Side-chain replacements in a minibinder against a bacterial glutaredoxin

The target, a bacterial glutaredoxin: MAQITVYALSTCPYCKKAKTLLKELGADFEAIDVDLLPKEEQNKILEIVKKLADSCNPKVNPGFPTIVKGKTIIVGFNETKIKGLV

The starting binder, 63 residues: SSSGNLDADDLASLRYDREQYRIIDKKVDDPGKIKELKDAIDAAEENPDKIPRAIYLVVKYSS

This is the structural model for those sequences.
């Protein structure tokens, strides 16, 4: 039921690896390539990613990619965790 | 993760982010932000687990 969202950069290899893995798993996800957005929208996404990282227990540093499904947040590329979303 | 955690494409992306850092450095007057970004990029070159944070800071200081 919860949508998977990938906050990413279009040029980042780890972001590309995450998208490719989700596609191979048949996951339905939305990717947001922050570097392709206007600066005002980029700043909004930076705030979202920071709040997501701060909400983790334990708290983590914000980073790209950031992958969200419901209350589950994955920062960086982690094959095992990403597989767990599907 | 495996020994293939960083490959040639990963390194190319990190080098691109370093060039953007140099561009940001010319536009940013805050020595603390400049040092933070330099340290993050240097750490990411030595530890792949720190790449996501380095990329975040590049975006933050380039926007």
């Amino acid at each position: 039921m919860a949508q998977i969202t990938v906050y990413a950069l279009s040029t980042c290899p780890y972001c590309k690896k995450a998208k490719t893995l989700l596609k191979e798993l048949g996951a339905d996800f939305e990717a947001i390539d922050v570097d392709l957005l206007p600066k005002e929208e980029q700043n909004k996404i930076l705030e979202i990613v920071k709040k997501l990282a701060d909400s983790c227990n334990p708290k983590v540093n914000p980073g790209f990619p950031t992958i969200v499904k419901g209350k589950t947040i994955i920062v960086g590329f982690n094959e095992t965790k990403i597989k767990g979303l599907v | 993760s495996s020994s293939g955690n960083l490959d040639a494409d990963d390194l190319a992306s990190l080098r691109y982010d370093r060039e953007q850092y140099r561009i940001i450095d010319k536009k940013v007057d805050d020595p603390g932000k400049i040092k933070e970004l330099k340290d993050a990029i240097d750490a990411a070159e030595e530890n792949p687990d720190k790449i996501p944070r380095a990329i975040y800071l590049v975006v933050k200081y380039s926007s």

In the starting model, binder helix 3 lay on a largely nonpolar target surface formed by Leu9, Cys12, Leu46, Val49 and the Asn61 to Phe64 loop. Binder helix 1 and the loop before it met a neighbouring target helix carrying Pro13, Tyr14 and Lys17.

All structures, gains, losses and neutral effects described here were computed, not measured. Each variant was built on and compared with the best design up to that point, called the reference. Replacements always refer to the binder.

1. N5Q + Y56N ranked far worse than the start and gave no reliable pose. Binder Tyr56 had nestled among target Leu46, Val49, Pro62, Gly63 and Phe64, hydrogen-bonding to the Leu46 backbone, while binder Asn5 had no lasting contact. The likelier cause was that a short, polar asparagine could not fill the ring's space.

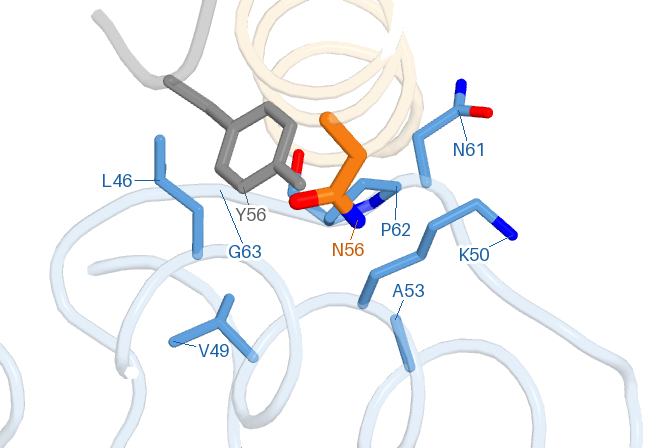
Y56N overlaid on the reference pose near target Leu46, Val49 and Pro62, with the old side chain gray, the new one orange and target residues blue. In every panel, a dashed line is a polar contact in that particular model; a bond that most other predictions lack is treated as absent in the text.

2. Y16R + R53K was expected to hurt badly, and the binder could not be placed with confidence. Binder Tyr16 had only grazed target Thr11, and binder Arg53 had rested against target Asn61. Lysine kept the positive charge, and these modest contacts did not explain so large a drop.

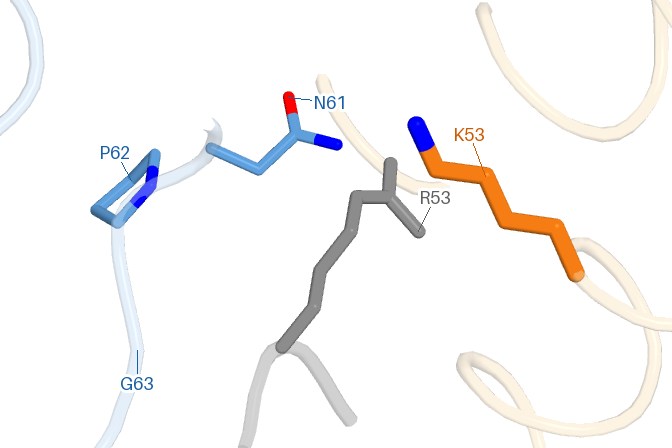
R53K overlaid on the reference pose beside target Asn61, Pro62 and Gly63.

3. D7L + R53E ranked far worse, with no dependable pose. Leucine could not keep the salt bridge from binder Asp7 to target Lys17, and glutamate reversed the charge beside target Asn61. Either change could have been responsible.

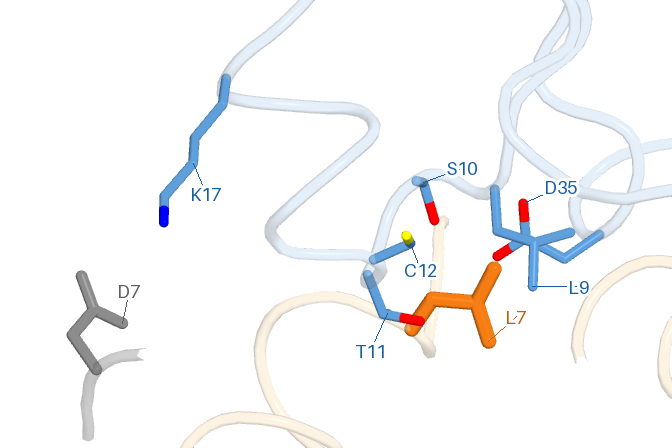
D7L overlaid on the reference pose near target Thr11, Cys12 and Lys17.

4. R53H + I55Y ranked better and became the reference. Binder His53 kept the contact with target Asn61 and also reached Pro62, hydrogen-bonding to its backbone. Binder Tyr55 covered target Leu9, Cys12 and Phe64, as isoleucine had, and binder Asp7 gained a hydrogen bond to target Tyr14. The new bonds or the broader aromatic surface may have helped, but the two replacements were not tested apart.

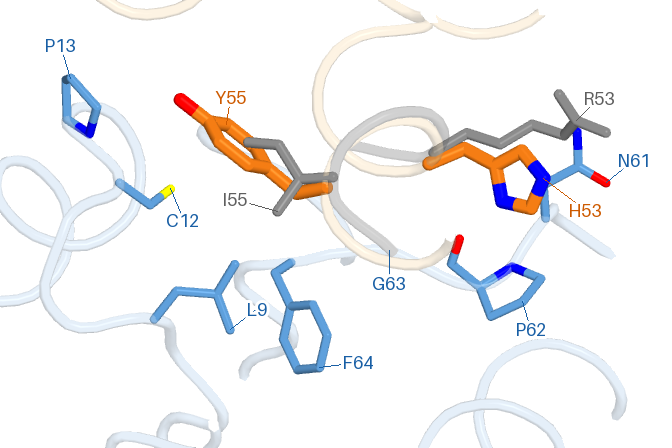
R53H + I55Y with target Leu9, Cys12, Asn61, Pro62 and Phe64.

5. D7S + V59I ranked about level with the reference and was not kept. Binder Ser7 lost the hydrogen bond to target Tyr14, while binder Ile59 stayed on target Leu9 and Phe64 and traded Leu46 for Asp35. A slightly larger branched side chain seemed tolerable here, unless opposing effects cancelled.

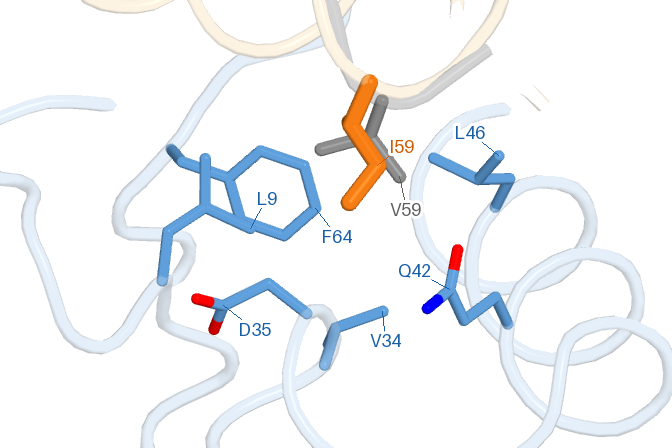
V59I among target Leu9, Asp35, Leu46 and Phe64.

6. I51A + S63E was expected to hurt severely, and no trustworthy pose emerged. Binder Ile51 had leaned on target Tyr14, and binder Ser63 on target Lys39. Alanine removed nonpolar bulk that may have supported the interface or the binder's own fold, though the glutamate could not be excluded as a cause.

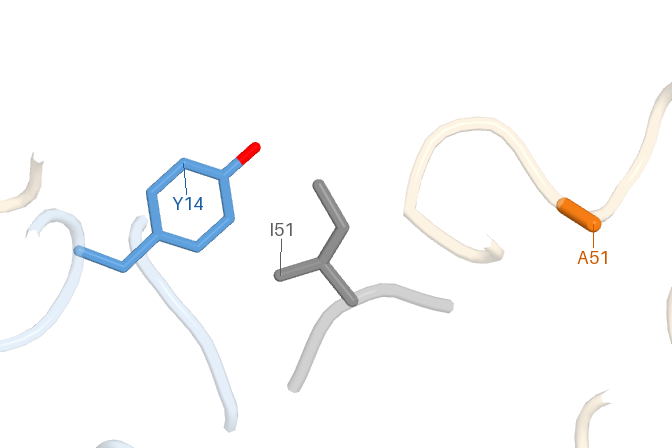
I51A overlaid on the reference pose next to target Tyr14.

7. D10Y + Y56H ranked far worse and left the pose uncertain. Binder Asp10 had touched target Pro13 and Tyr14. Histidine at binder position 56 was still aromatic, but probably too short and polar to reproduce tyrosine's packing and its bond to the target Leu46 backbone.

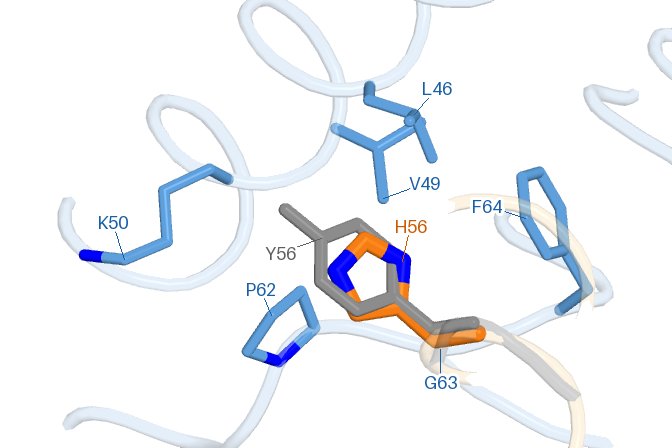
Y56H overlaid on the reference pose among target Leu46, Val49, Pro62 and Phe64.

8. Y55I + Y56F was expected to hurt greatly, with no convincing placement of the binder. Isoleucine at binder position 55 had supported a pose in the starting design, so suspicion fell on binder Phe56. It kept the ring but lacked the hydroxyl, suggesting that the hydrogen bond to target Leu46 mattered in addition to the packing.

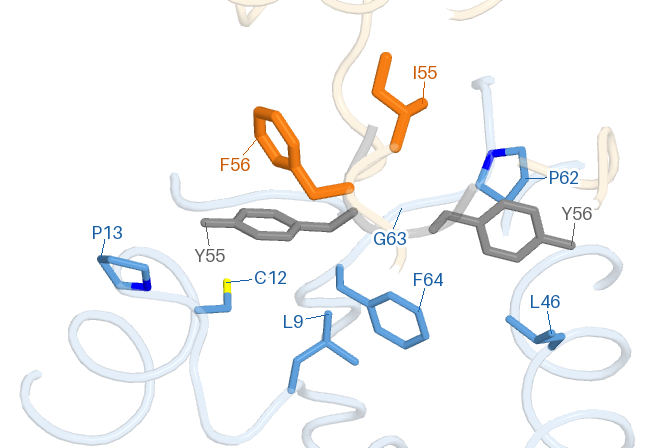
Y55I + Y56F overlaid on the reference pose with target Leu9, Cys12, Leu46 and Phe64.

9. I51W + V59W ranked worse. Binder Trp51 still met target Tyr14, but binder Trp59 touched target Leu9 and Asp35 and gave up valine's contacts with Leu46 and Phe64. The indole may have been too bulky for that niche. Contacts also shifted elsewhere, with binder Asp7 and Asp10 both losing interactions with target Tyr14.

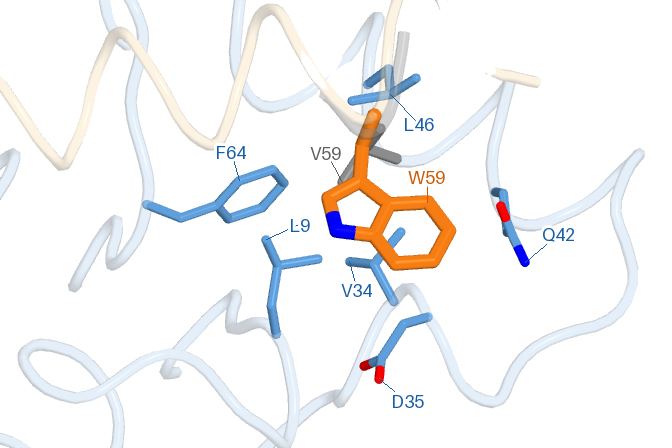
V59W near target Leu9, Asp35, Leu46 and Phe64.

10. D10I + P52H was expected to hurt, and the binder adopted a different pose. Binder Pro52 had sat against target Tyr14, Gly63 and Gly76, with a backbone-to-backbone hydrogen bond to Phe64. Binder His52 instead met target Thr5, Tyr7, Leu52 and Val68, while binder residue 10 left target Pro13 and Tyr14 and merely brushed Ile48. The new surface apparently did not compensate for the old one.

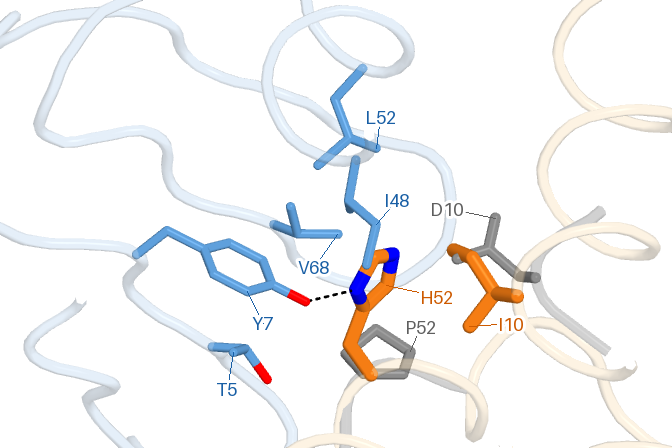
D10I + P52H near target Thr5, Tyr7, Ile48, Leu52 and Val68, with the old binder overlaid on the new pose.

11. D25R ranked better and was carried forward. Neither side chain at this helix 1 position made a stable target contact. Elsewhere, binder Asp9 gained a salt bridge to target Lys17, binder Tyr16 settled against target Thr11, and binder Asp10 gave up its packing and took over from Asp7 in hydrogen-bonding to target Tyr14. The benefit was presumably indirect, perhaps through altered charge interactions within the binder.

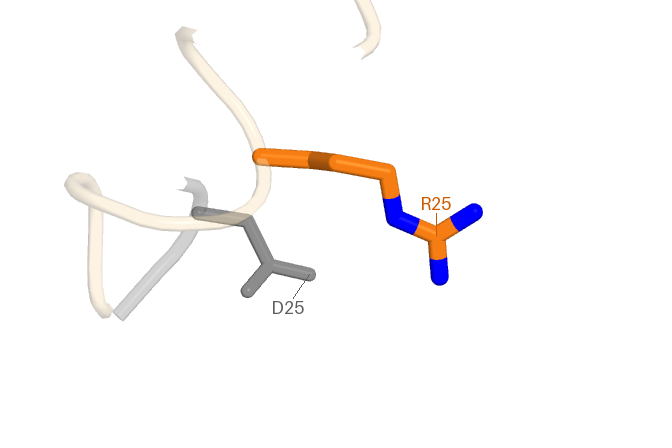
D25R, with no target residue near enough to be drawn.

12. Y56A + V59F ranked far worse. Binder Ala56 retained only target Phe64 out of tyrosine's partners, and binder His53 stopped packing against target Pro62. Binder Phe59 spread over target Leu9, Val34, Asp35, Gln42 and Leu46, but that wider reach apparently could not make up for the missing tyrosine.

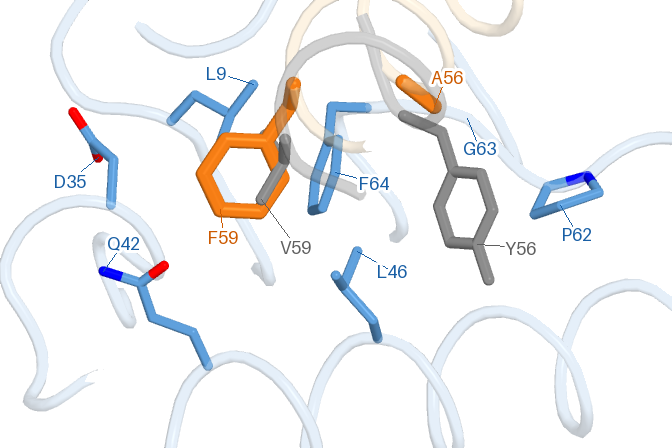
Y56A + V59F with target Leu9, Asp35, Gln42, Leu46 and Phe64.

13. S1A + D9E was expected to hurt. Binder residue 1 had no steady contact in either form. Binder Asp9 had touched target Pro13, Tyr14 and Lys17, forming a salt bridge to the lysine, whereas glutamate touched only the proline. With the charge unchanged, the extra methylene probably put the carboxylate out of position.

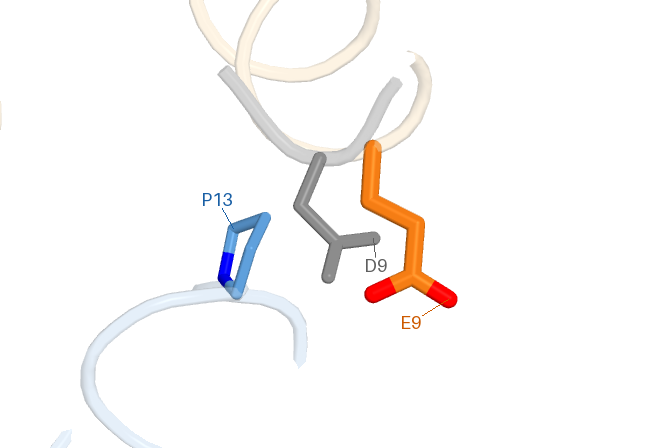
D9E beside target Pro13, with the old binder overlaid on the new pose.

14. D10W + Y56D ranked far worse and yielded no reliable pose. Binder Asp10 had hydrogen-bonded to target Tyr14. Aspartate at binder position 56 would have set a charge against the nonpolar target residues Leu46, Val49 and Phe64, a likely penalty because carboxylates are costly to remove from water.

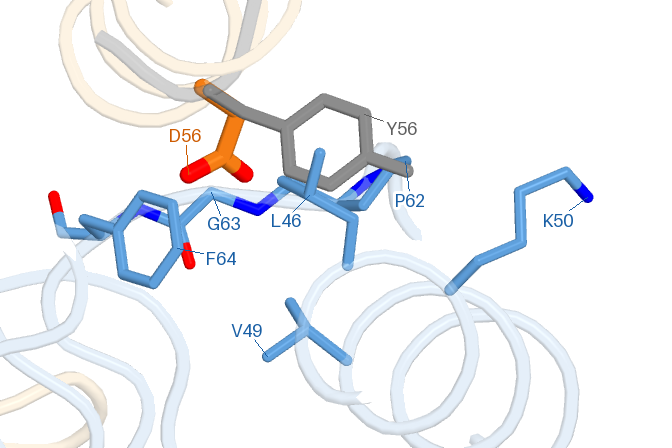
Y56D overlaid on the reference pose among target Leu46, Val49 and Phe64.

15. D7N + D17L was expected to help greatly and became the reference. Binder Asp7 had been only skimming target Lys17, and the neutral Asn7 hydrogen-bonded to target Tyr14, while binder Ile51 lost its contact with that ring. Binder position 17 had no steady target contact before or after, but leucine favours helices more than aspartate does and may have steadied helix 1. The credit could not be divided between the two.

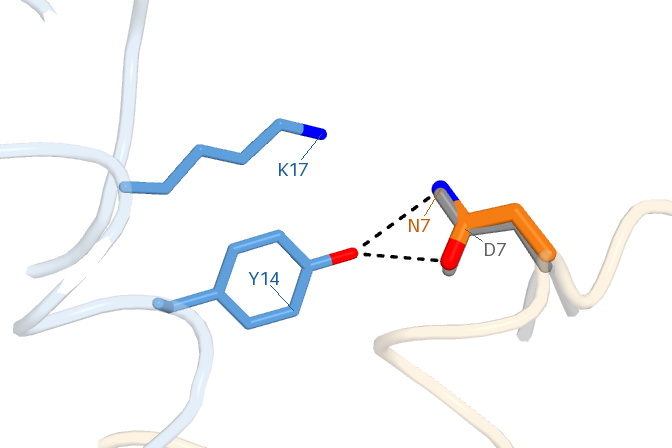
D7N with target Tyr14 and Lys17.

16. Y55V + V59Y ranked far worse. Binder Val55 kept target Cys12 but lost Leu9. Binder Tyr59 added target Val34 and Asp35 and a hydrogen bond to Gln42, yet lost valine's backbone bond to target Lys39. The bonds from binder Tyr56 to target Leu46 and from binder Asn7 to target Tyr14 also disappeared, so moving the bulk along helix 3 may have disturbed its seating.

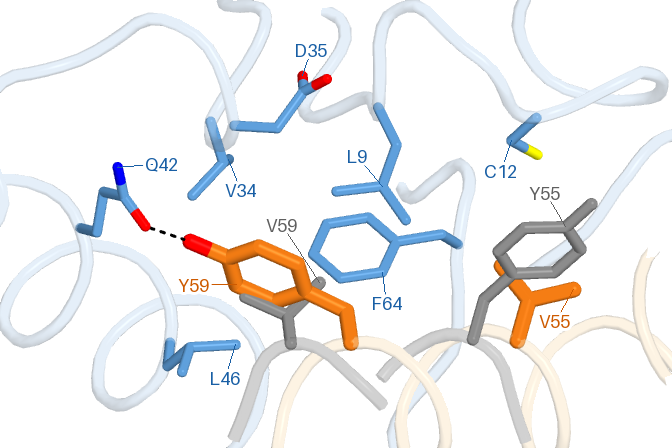
Y55V + V59Y with target Leu9, Cys12, Val34, Asp35 and Gln42.

17. D9W + P52I was expected to hurt substantially. Binder Trp9 lay against target Pro13, Tyr14 and Lys17 but could not form aspartate's salt bridge. Binder Ile52 kept proline's contacts and added target Val75, while binder Tyr56 lost target Gly63. The missing charge pair was a plausible cause, consistent with variant 13, though isoleucine may have contributed.

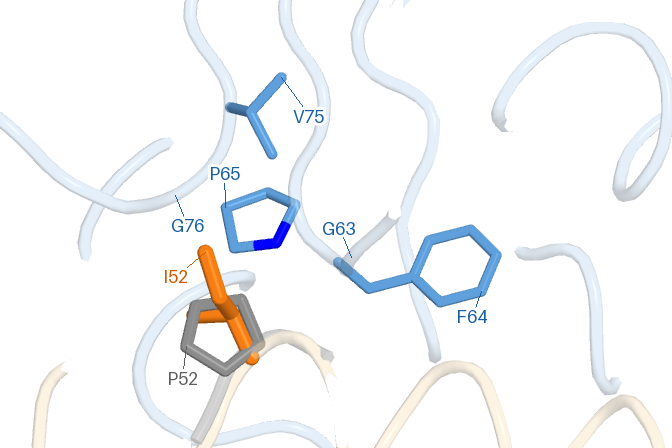
P52I near target Gly63, Phe64, Val75 and Gly76.

18. D10L + P52Y ranked about the same, so the reference stayed. Binder Leu10 hydrogen-bonded to target Tyr14 through its backbone. Binder Tyr52 kept the backbone bond to target Phe64, left Gly63, and reached Tyr14 and Phe77, bonding to the latter's backbone. These gains may have been offset by lost hydrogen bonds from binder Asn7 to target Tyr14 and from binder Val59 to target Lys39.

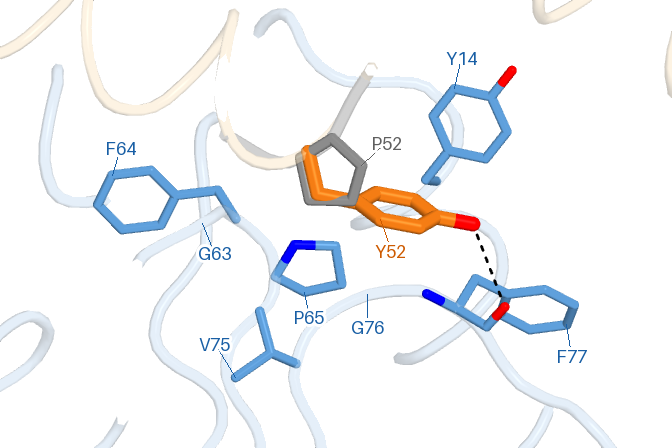
P52Y with target Tyr14, Phe64, Gly76 and Phe77.

The best design overall was variant 15, carrying D7N + D17L + D25R + R53H + I55Y. It ranked far better than the start, and its interface was predicted with confidence.

Its sequence: SSSGNLNADDLASLRYLREQYRIIRKKVDDPGKIKELKDAIDAAEENPDKIPHAYYLVVKYSS

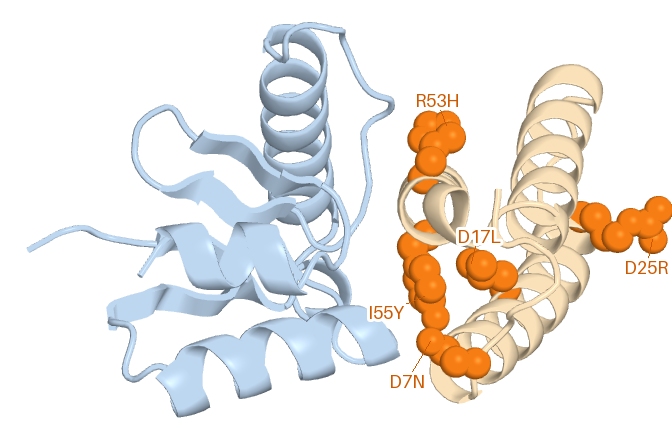
The final complex, with the target pale blue, the binder pale orange and side chains that differ from the start as orange spheres.

Against this target, the predictions favoured a helix anchored by binder Tyr56, with its ring among target Leu46, Val49 and Phe64 and a hydrogen bond to the Leu46 backbone. Every variant that replaced it ranked far worse, although each carried a second change. Around it, they favoured binder His53 and Tyr55 as a pair, and a compact branched residue at binder position 59, where aromatics appeared only in poorer variants. At binder position 52, proline or tyrosine was compatible with a good ranking, both keeping the backbone bond to target Phe64.

At the edge formed by target Tyr14 and Lys17, the predictions favoured short polar side chains: binder Asn7 for a hydrogen bond and binder Asp9 for a salt bridge. Away from the interface, they favoured binder Arg25 and, in combination with Asn7, Leu17. They argued against lengthening binder Asp9, and against bulk that added contacts at the expense of existing hydrogen bonds.